# Side-chain changes in a minibinder against an Ltp-like lipoprotein

A helical lysine, neighboured by acidic and hydrophobic side chains, marked the binding site on the target, a putative host cell surface-exposed lipoprotein with an Ltp-like helix-turn-helix domain.

Target sequence: MKKLLSYSVITLSALALVACSSETSTKETASSSSATEKVAASSSQDNIPTDYKTALKKAENYLDTIPMSKEGLRNQLIEFEKYSEEAAQYAVDNIKADWNEQALKKAKDYQETVAMSPEAIRTQLVDFEKFTQEEADYAVANLN

Starting 75-residue binder: MSEIMRRLLAEYEELSAIFKRDVGAGKIPPLERFEALYRKLFAAPDIPEETKLRNKMKNHMQIYTSVIKWMKLQQ

This is the structural model for those sequences.
Amino acid sequence: MKKLLSYSVITLSALALVACSSETSTKETASSSSATEKVAASSSQDNIPTDYKTALKKAENYLDTIPMSKEGLRNQLIEFEKYSEEAAQYAVDNIKADWNEQALKKAKDYQETVAMSPEAIRTQLVDFEKFTQEEADYAVANLN
Amino acid sequence: MSEIMRRLLAEYEELSAIFKRDVGAGKIPPLERFEALYRKLFAAPDIPEETKLRNKMKNHMQIYTSVIKWMKLQQ
């Protein structure tokens, strides 16, 4: 018996860092981890590990042509590009992306690629593309 | 266009046609073939002139696989 499997067995700790508030351009990564590998200079990002930088660049390349949710992009970097969870998390936390617009772009791609109703698209965006409900609602509300 | 890209594009067009045919007939397309092409697209050499086309195919194959998975859950 096959069920709808929301295989979002994703590490929950990634969300705990959402409080990237006050010092956005600063050391949100510095305190919680054992900064052993990362001797972060408080100045530039020159101390960022190379794989973190390439993961971010790869993430940017993905979003140029493949709309993805934040969680979907993180999983793409891990599963297909073989980045560590840390590098993938860094990439999705530092990429400049509008996740509502990503959901809308994906919804338009669904309309163009398959004959699906807006309500079916909403379900796909949440259940399979891993957008938030709010992002999927935004996308469907803005479809032509 | 590189020989590898030509083969990938041809398989992509075949699977796109199969998707439309099967879905239009109320049949579930063969998920394994779609997932296999998706992986081949990521394994292909990164040739700059072909990146946009390759990424378009990746995007469409990902959508096809998502829809097929959804169809299998509705049985």

All complex structures and effects on binding were computed rather than measured. Each variant was compared with the parent sequence, the best design up to that point. Changed residues were always the binder's.

## Leucine in place of Asn55

Asn55, in helix 3, hydrogen-bonded to and lay against target Thr65. With leucine there, predicted affinity was neither gained nor lost, and the parent sequence was kept. Leucine touched target Thr65 and Ile66, so nonpolar contact may have offset the missing bond.

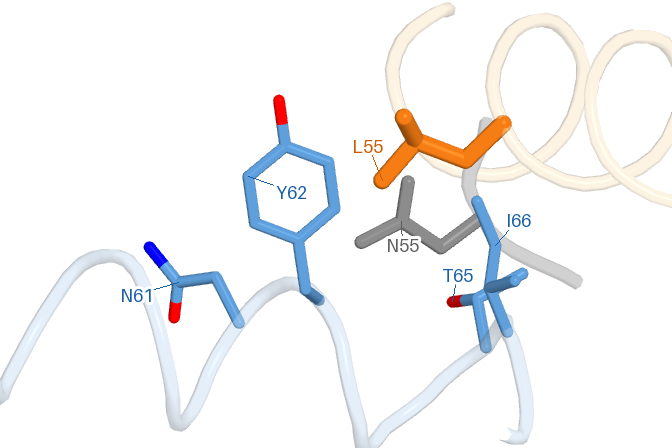
Leucine (orange) in place of Asn55 (gray), with target Thr65 and Ile66 (blue). Dashes in these pictures mark polar contacts in a single prediction; only those that persist from model to model count as bonds in the text.

## Tyrosine in place of Asn59

Asn59, in helix 3, touched target Ile66 and hydrogen-bonded to target Lys106 and Asp109. The predicted consequence of tyrosine was greatly weakened binding. No reliable complex emerged; the ring was perhaps too bulky for this polar site.

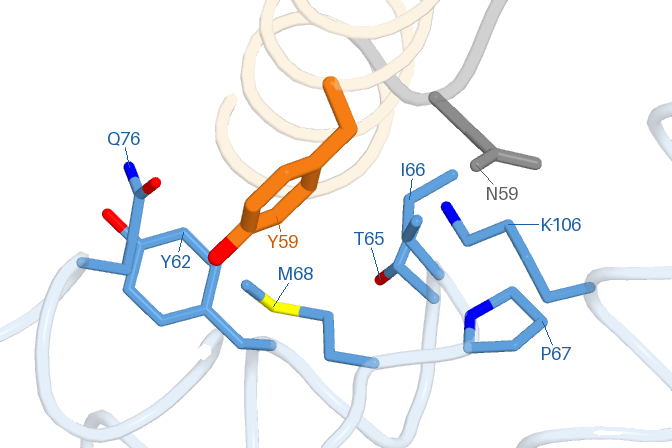
Tyrosine in place of Asn59, with target Ile66 and Lys106.

## Tyrosine in place of Asn59, arginine in place of Gln62

Gln62, one turn beyond Asn59, shared its partner, target Lys106, and also hydrogen-bonded to target Glu129. The double change was predicted to leave the binder far less able to bind. Its placement was uncertain, and because tyrosine alone behaved similarly, arginine's effect remained unknown.

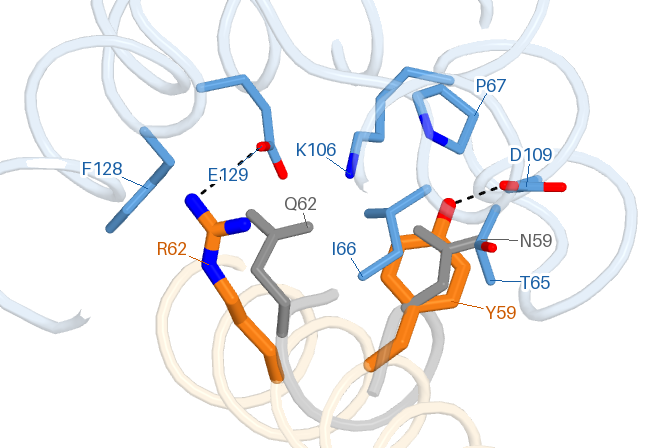
Tyrosine and arginine at 59 and 62, with target Lys106 and Glu129.

## Arginine in place of Lys69

Lys69, late in helix 3, rested against target Phe128. With arginine, the modelled binder held the target about as firmly, and lysine stayed. Arginine only grazed the ring, suggesting that this contact mattered little.

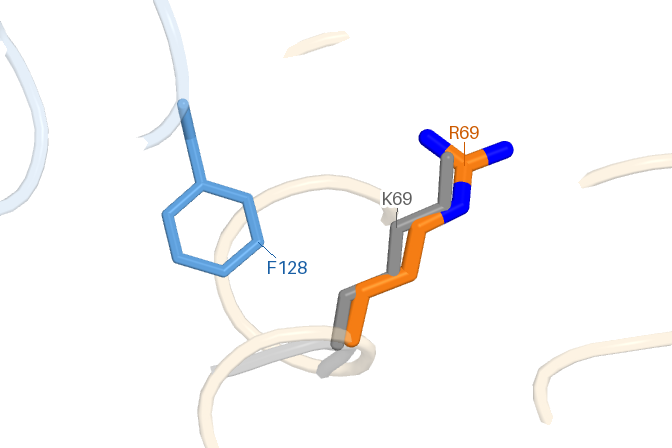
Arginine in place of Lys69, with target Phe128.

## Aspartate in place of Gln62

Gln62 bridged target Lys106 and Glu129. The aspartate variant was computed to be about as tight a binder as the parent sequence, and was not adopted. Aspartate formed a salt bridge with Lys106 but approached Glu129, so attraction and repulsion may have cancelled.

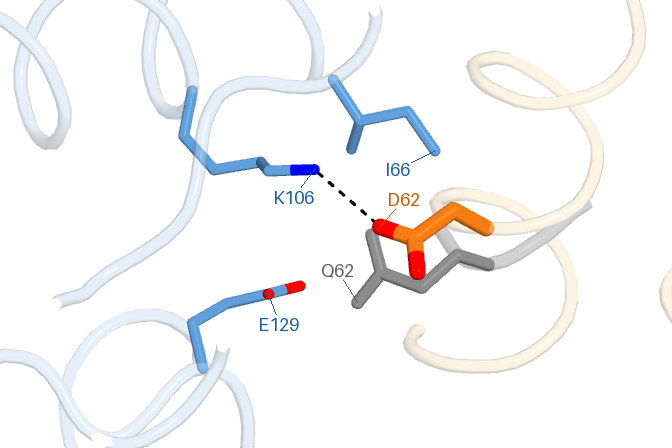
Aspartate in place of Gln62, with target Lys106 and Glu129.

## Lysine in place of Arg39, arginine in place of Tyr64

Arg39, in helix 2, brushed target Phe80, while Tyr64, in helix 3, lay against target Thr113. With lysine and arginine respectively, the predicted hold was looser. Lys39 remained marginal and Arg64 scarcely reached Thr113. Reduced packing or added positive charge could have been responsible, but neither change was tested alone.

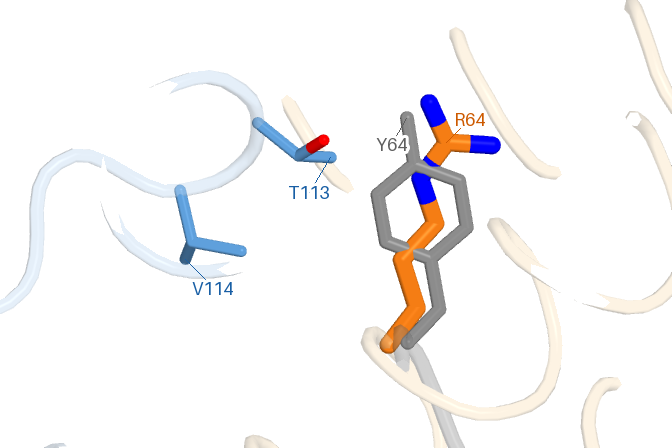
Arginine in place of Tyr64, with target Thr113 and Val114.

## Serine in place of Ile63

Ile63, midway along helix 3, nestled among target Lys106, Asp109, Tyr110 and Thr113. As a result of the change to serine, predicted affinity fell. Serine hydrogen-bonded to Lys106 and still touched Tyr110, but probably left too much space unfilled.

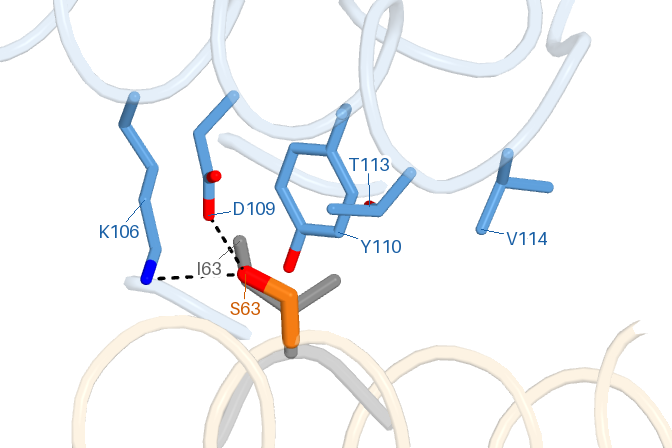
Serine in place of Ile63, with target Lys106, Tyr110 and Thr113.

## Arginine in place of Ile63, tryptophan in place of Gln75

Ile63 covered the patch around target Tyr110, whereas terminal Gln75 hardly met target Lys2. The computed consequence of both changes was severely weakened binding. No dependable arrangement was found. Crowding by the long, charged arginine was plausible, although tryptophan may have contributed.

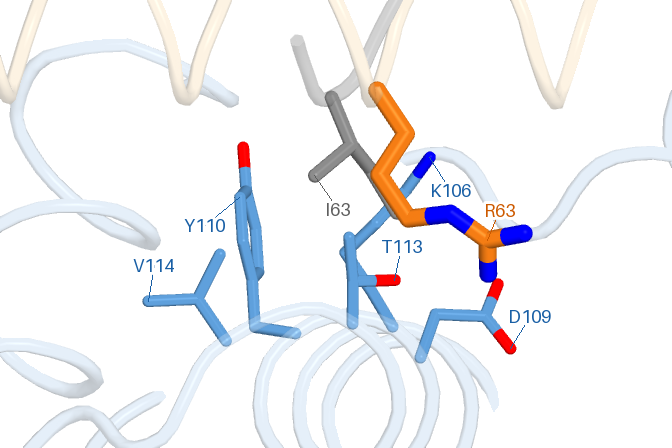
Arginine in place of Ile63, with target Lys106 and Tyr110.

## Leucine in place of Asn59, glutamine in place of Tyr64

Asn59 bonded to target Lys106 and Asp109, and Tyr64 contacted target Thr113. This variant was expected to be much less able to bind, and could not be placed reliably. Leucine resembles asparagine in size but cannot form its side-chain hydrogen bonds, a possible explanation that the pairing left unproven.

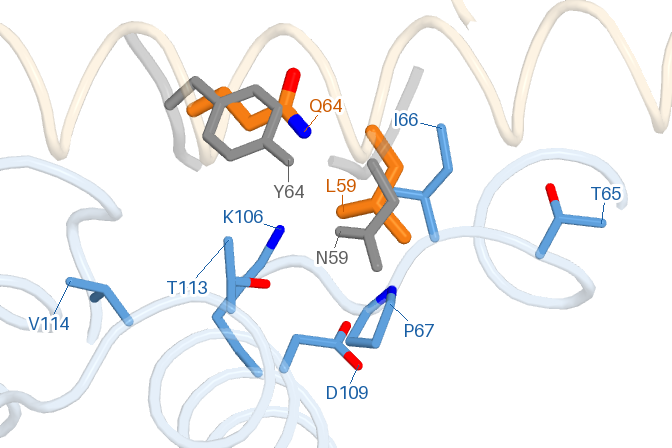
Leucine and glutamine at 59 and 64, with target Lys106, Asp109 and Thr113.

## Glutamate in place of Asn59, threonine in place of Ile63

Both original residues contacted target Lys106 and Asp109. With glutamate and threonine, the modelled binder held the target less firmly. The geometry was uncertain; glutamate might have repelled Asp109, and threonine offered less nonpolar surface.

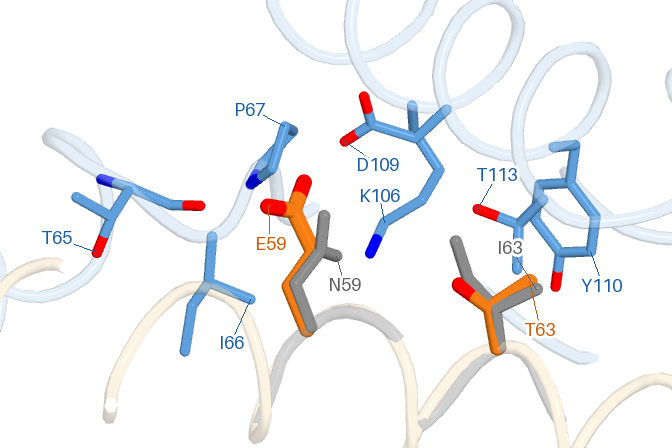
Glutamate and threonine at 59 and 63, overlaid on the parent pose, with target Lys106 and Asp109.

## Leucine in place of Phe19, valine in place of Leu73

Phe19, in helix 1, touched target Val114, and Leu73, in helix 3, touched target Leu4. Judged against the parent sequence, this variant's predicted hold was looser. Leu19 made no lasting contact, Val73 only skimmed target Tyr7, and binder Asn55 lost its hydrogen bond. The smaller side chains apparently lacked reach.

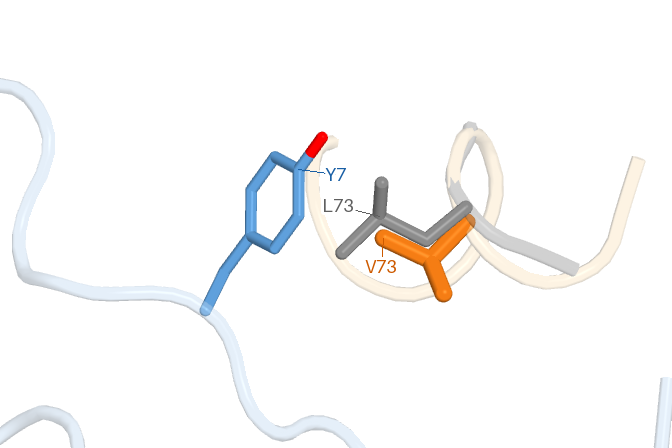
Valine in place of Leu73, parent binder superposed, with target Tyr7.

## Alanine in place of Tyr38, tyrosine in place of Gln62

Tyr38, in helix 2, hydrogen-bonded to target Gln76 and leaned on target Phe80; Gln62 linked target Lys106 and Glu129. As a result of the two changes, computed affinity declined. Ala38 had no stable partner, and the new tyrosine merely lay against Glu129. Either loss could have mattered.

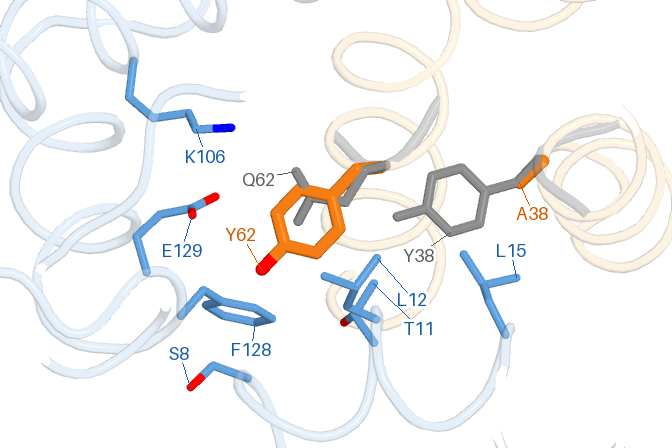
Alanine and tyrosine at 38 and 62, parent binder superposed, with target Lys106 and Glu129.

## Aspartate in place of Tyr38, leucine in place of Asn55

Tyr38 engaged target Gln76 and Phe80, and Asn55 engaged target Thr65. The predicted consequence of replacing both was much weaker binding, without a well-defined complex. Since leucine alone had been tolerated, exchanging a ring for a charge beside Phe80 was the likelier cause.

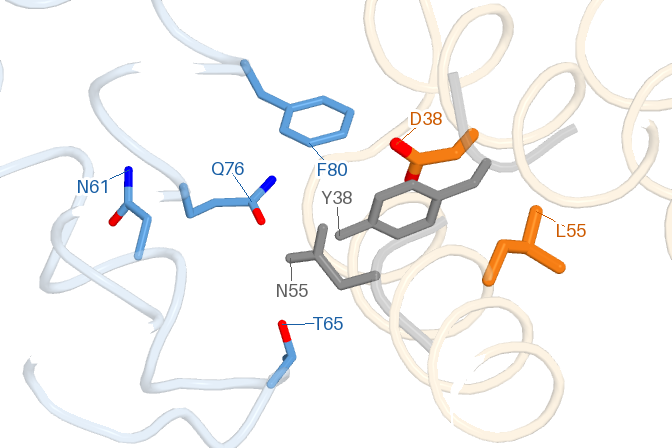
Aspartate and leucine at 38 and 55, overlaid on the parent pose, with target Thr65 and Phe80.

## Aspartate in place of Asn55

In the still unaltered parent sequence, Asn55 hydrogen-bonded to and touched target Thr65. Aspartate was predicted to leave the binder better able to bind, and was carried forward. The binder shifted but kept both interactions, so the contacts did not explain the gain.

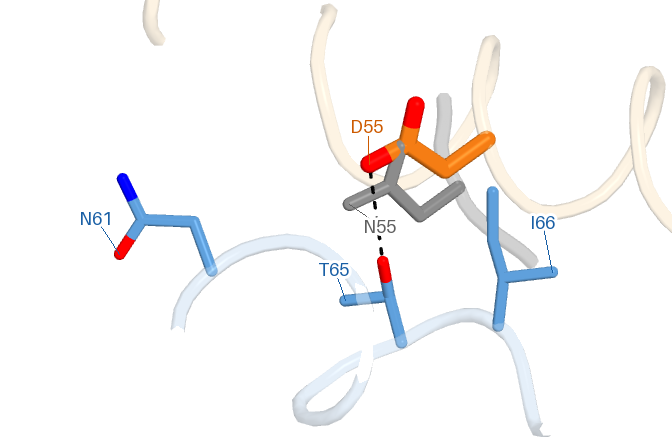
Aspartate in place of Asn55, with target Asn61, Thr65 and Ile66.

## Histidine in place of Phe42

Phe42, in helix 2, sat against target Phe80. With histidine, the modelled binder held the target far more firmly and became the parent sequence. Histidine preserved the packing and hydrogen-bonded to the Phe80 backbone, suggesting that a polar ring suited this spot. Binder Tyr64 also reached target Val114, while binder Gln62 lost its bond to target Glu129.

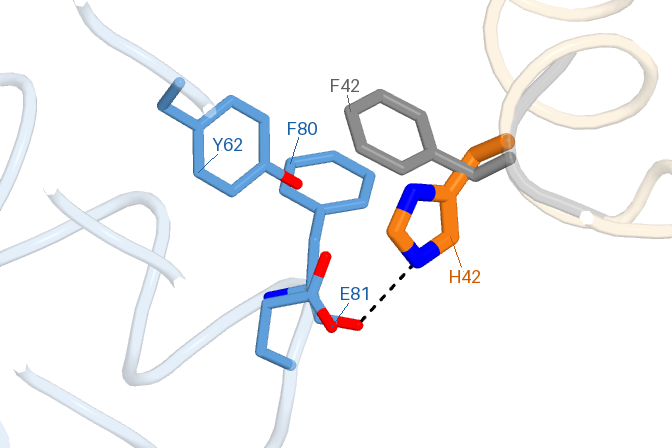
Histidine in place of Phe42, parent binder superposed, with target Tyr62 and Phe80.

## Glutamine in place of Tyr64

Tyr64 now contacted target Thr113 and Val114. The glutamine variant was computed to bind about as tightly as the parent sequence, which was retained. Glutamine touched only Thr113, but binder Gln62 regained bonds to target Lys106 and Glu129, possibly compensating.

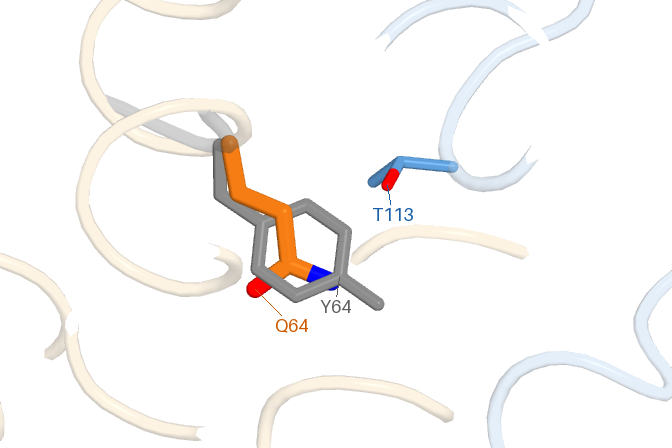
Glutamine in place of Tyr64, parent binder superposed, with target Thr113.

## Tyrosine in place of Asp55, isoleucine in place of Lys58

Asp55 bonded to target Thr65 and by now touched target Ile66; binder Lys58 only brushed target Tyr62 and Ile66. This variant's predicted hold was firmer, and both changes were kept. Tyr55 spread across target Asn61, Tyr62, Thr65 and Ile66, and Ile58 settled against Ile66. Broader nonpolar coverage probably helped, though neither change was isolated.

As the binder shifted, its Asp46 formed a salt bridge with target Lys58. Its His42 released the backbone of target Phe80 and replaced binder Tyr38 in hydrogen-bonding to target Gln76.

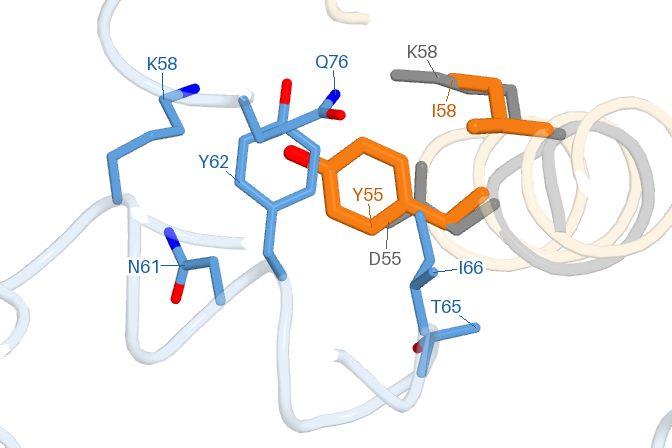
Tyrosine and isoleucine at 55 and 58, with target Asn61, Tyr62, Thr65 and Ile66.

## Glutamine in place of Tyr64, alongside Tyr55 and Ile58

In this parent sequence, Tyr64 rested on target Thr113. With glutamine, predicted affinity was essentially neither gained nor lost, and tyrosine stayed. Glutamine hardly reached Thr113, while binder Ser66 gained a hydrogen bond to target Tyr110. The ring again appeared dispensable.

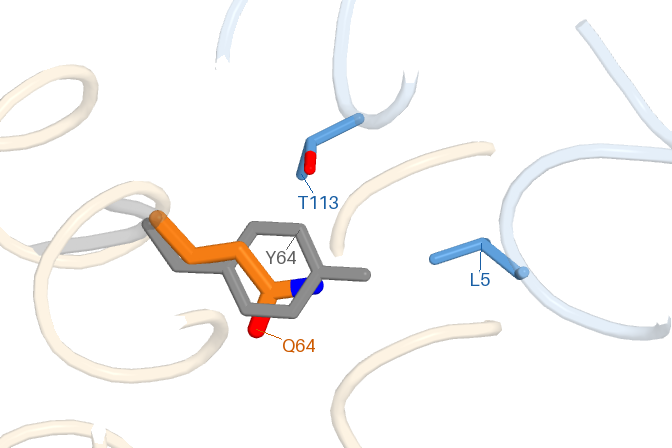
Glutamine in place of Tyr64, parent binder superposed, with target Leu5 and Thr113.

## The resulting design and the target's preferences

The best design carried histidine in place of Phe42, tyrosine in place of Asn55 and isoleucine in place of Lys58. It was predicted to bind far better than the start, through a confidently modelled interface.

Final sequence: MSEIMRRLLAEYEELSAIFKRDVGAGKIPPLERFEALYRKLHAAPDIPEETKLRYKMINHMQIYTSVIKWMKLQQ

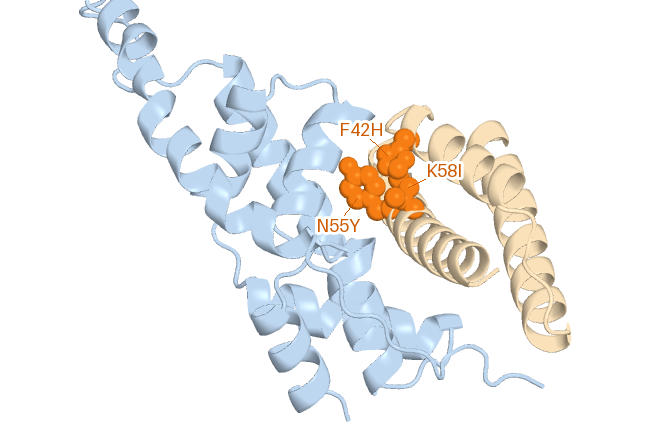
The final complex, with the target pale blue, the binder pale orange and side chains differing from the start as orange spheres.

The predictions favored an interface centred on binder helix 3, with a compact amide at 59 for target Lys106 and Asp109, and a branched hydrophobic residue at 63 against target Tyr110 and Thr113. They also favored an aromatic residue at 55 paired with an aliphatic one at 58, covering target Ile66. In helix 2, tyrosine at 38 and histidine at 42 suited target Phe80 and Gln76. Binder Phe19 and Val67 covered target Val114, binder Trp70 met target Gln124 and Phe128, and binder Arg39 and Asp46 formed salt bridges with target Glu79 and Lys58, respectively.

The modelled binder tolerated aspartate at 62, glutamine at 64 and arginine at 69. The predictions argued against a bulky ring at 59 or a small polar residue at 63. On the less certain evidence of paired changes, they also disfavored leucine at 59, charge at 38, 59, 63 or 64, and smaller side chains at 19, 38 or 73.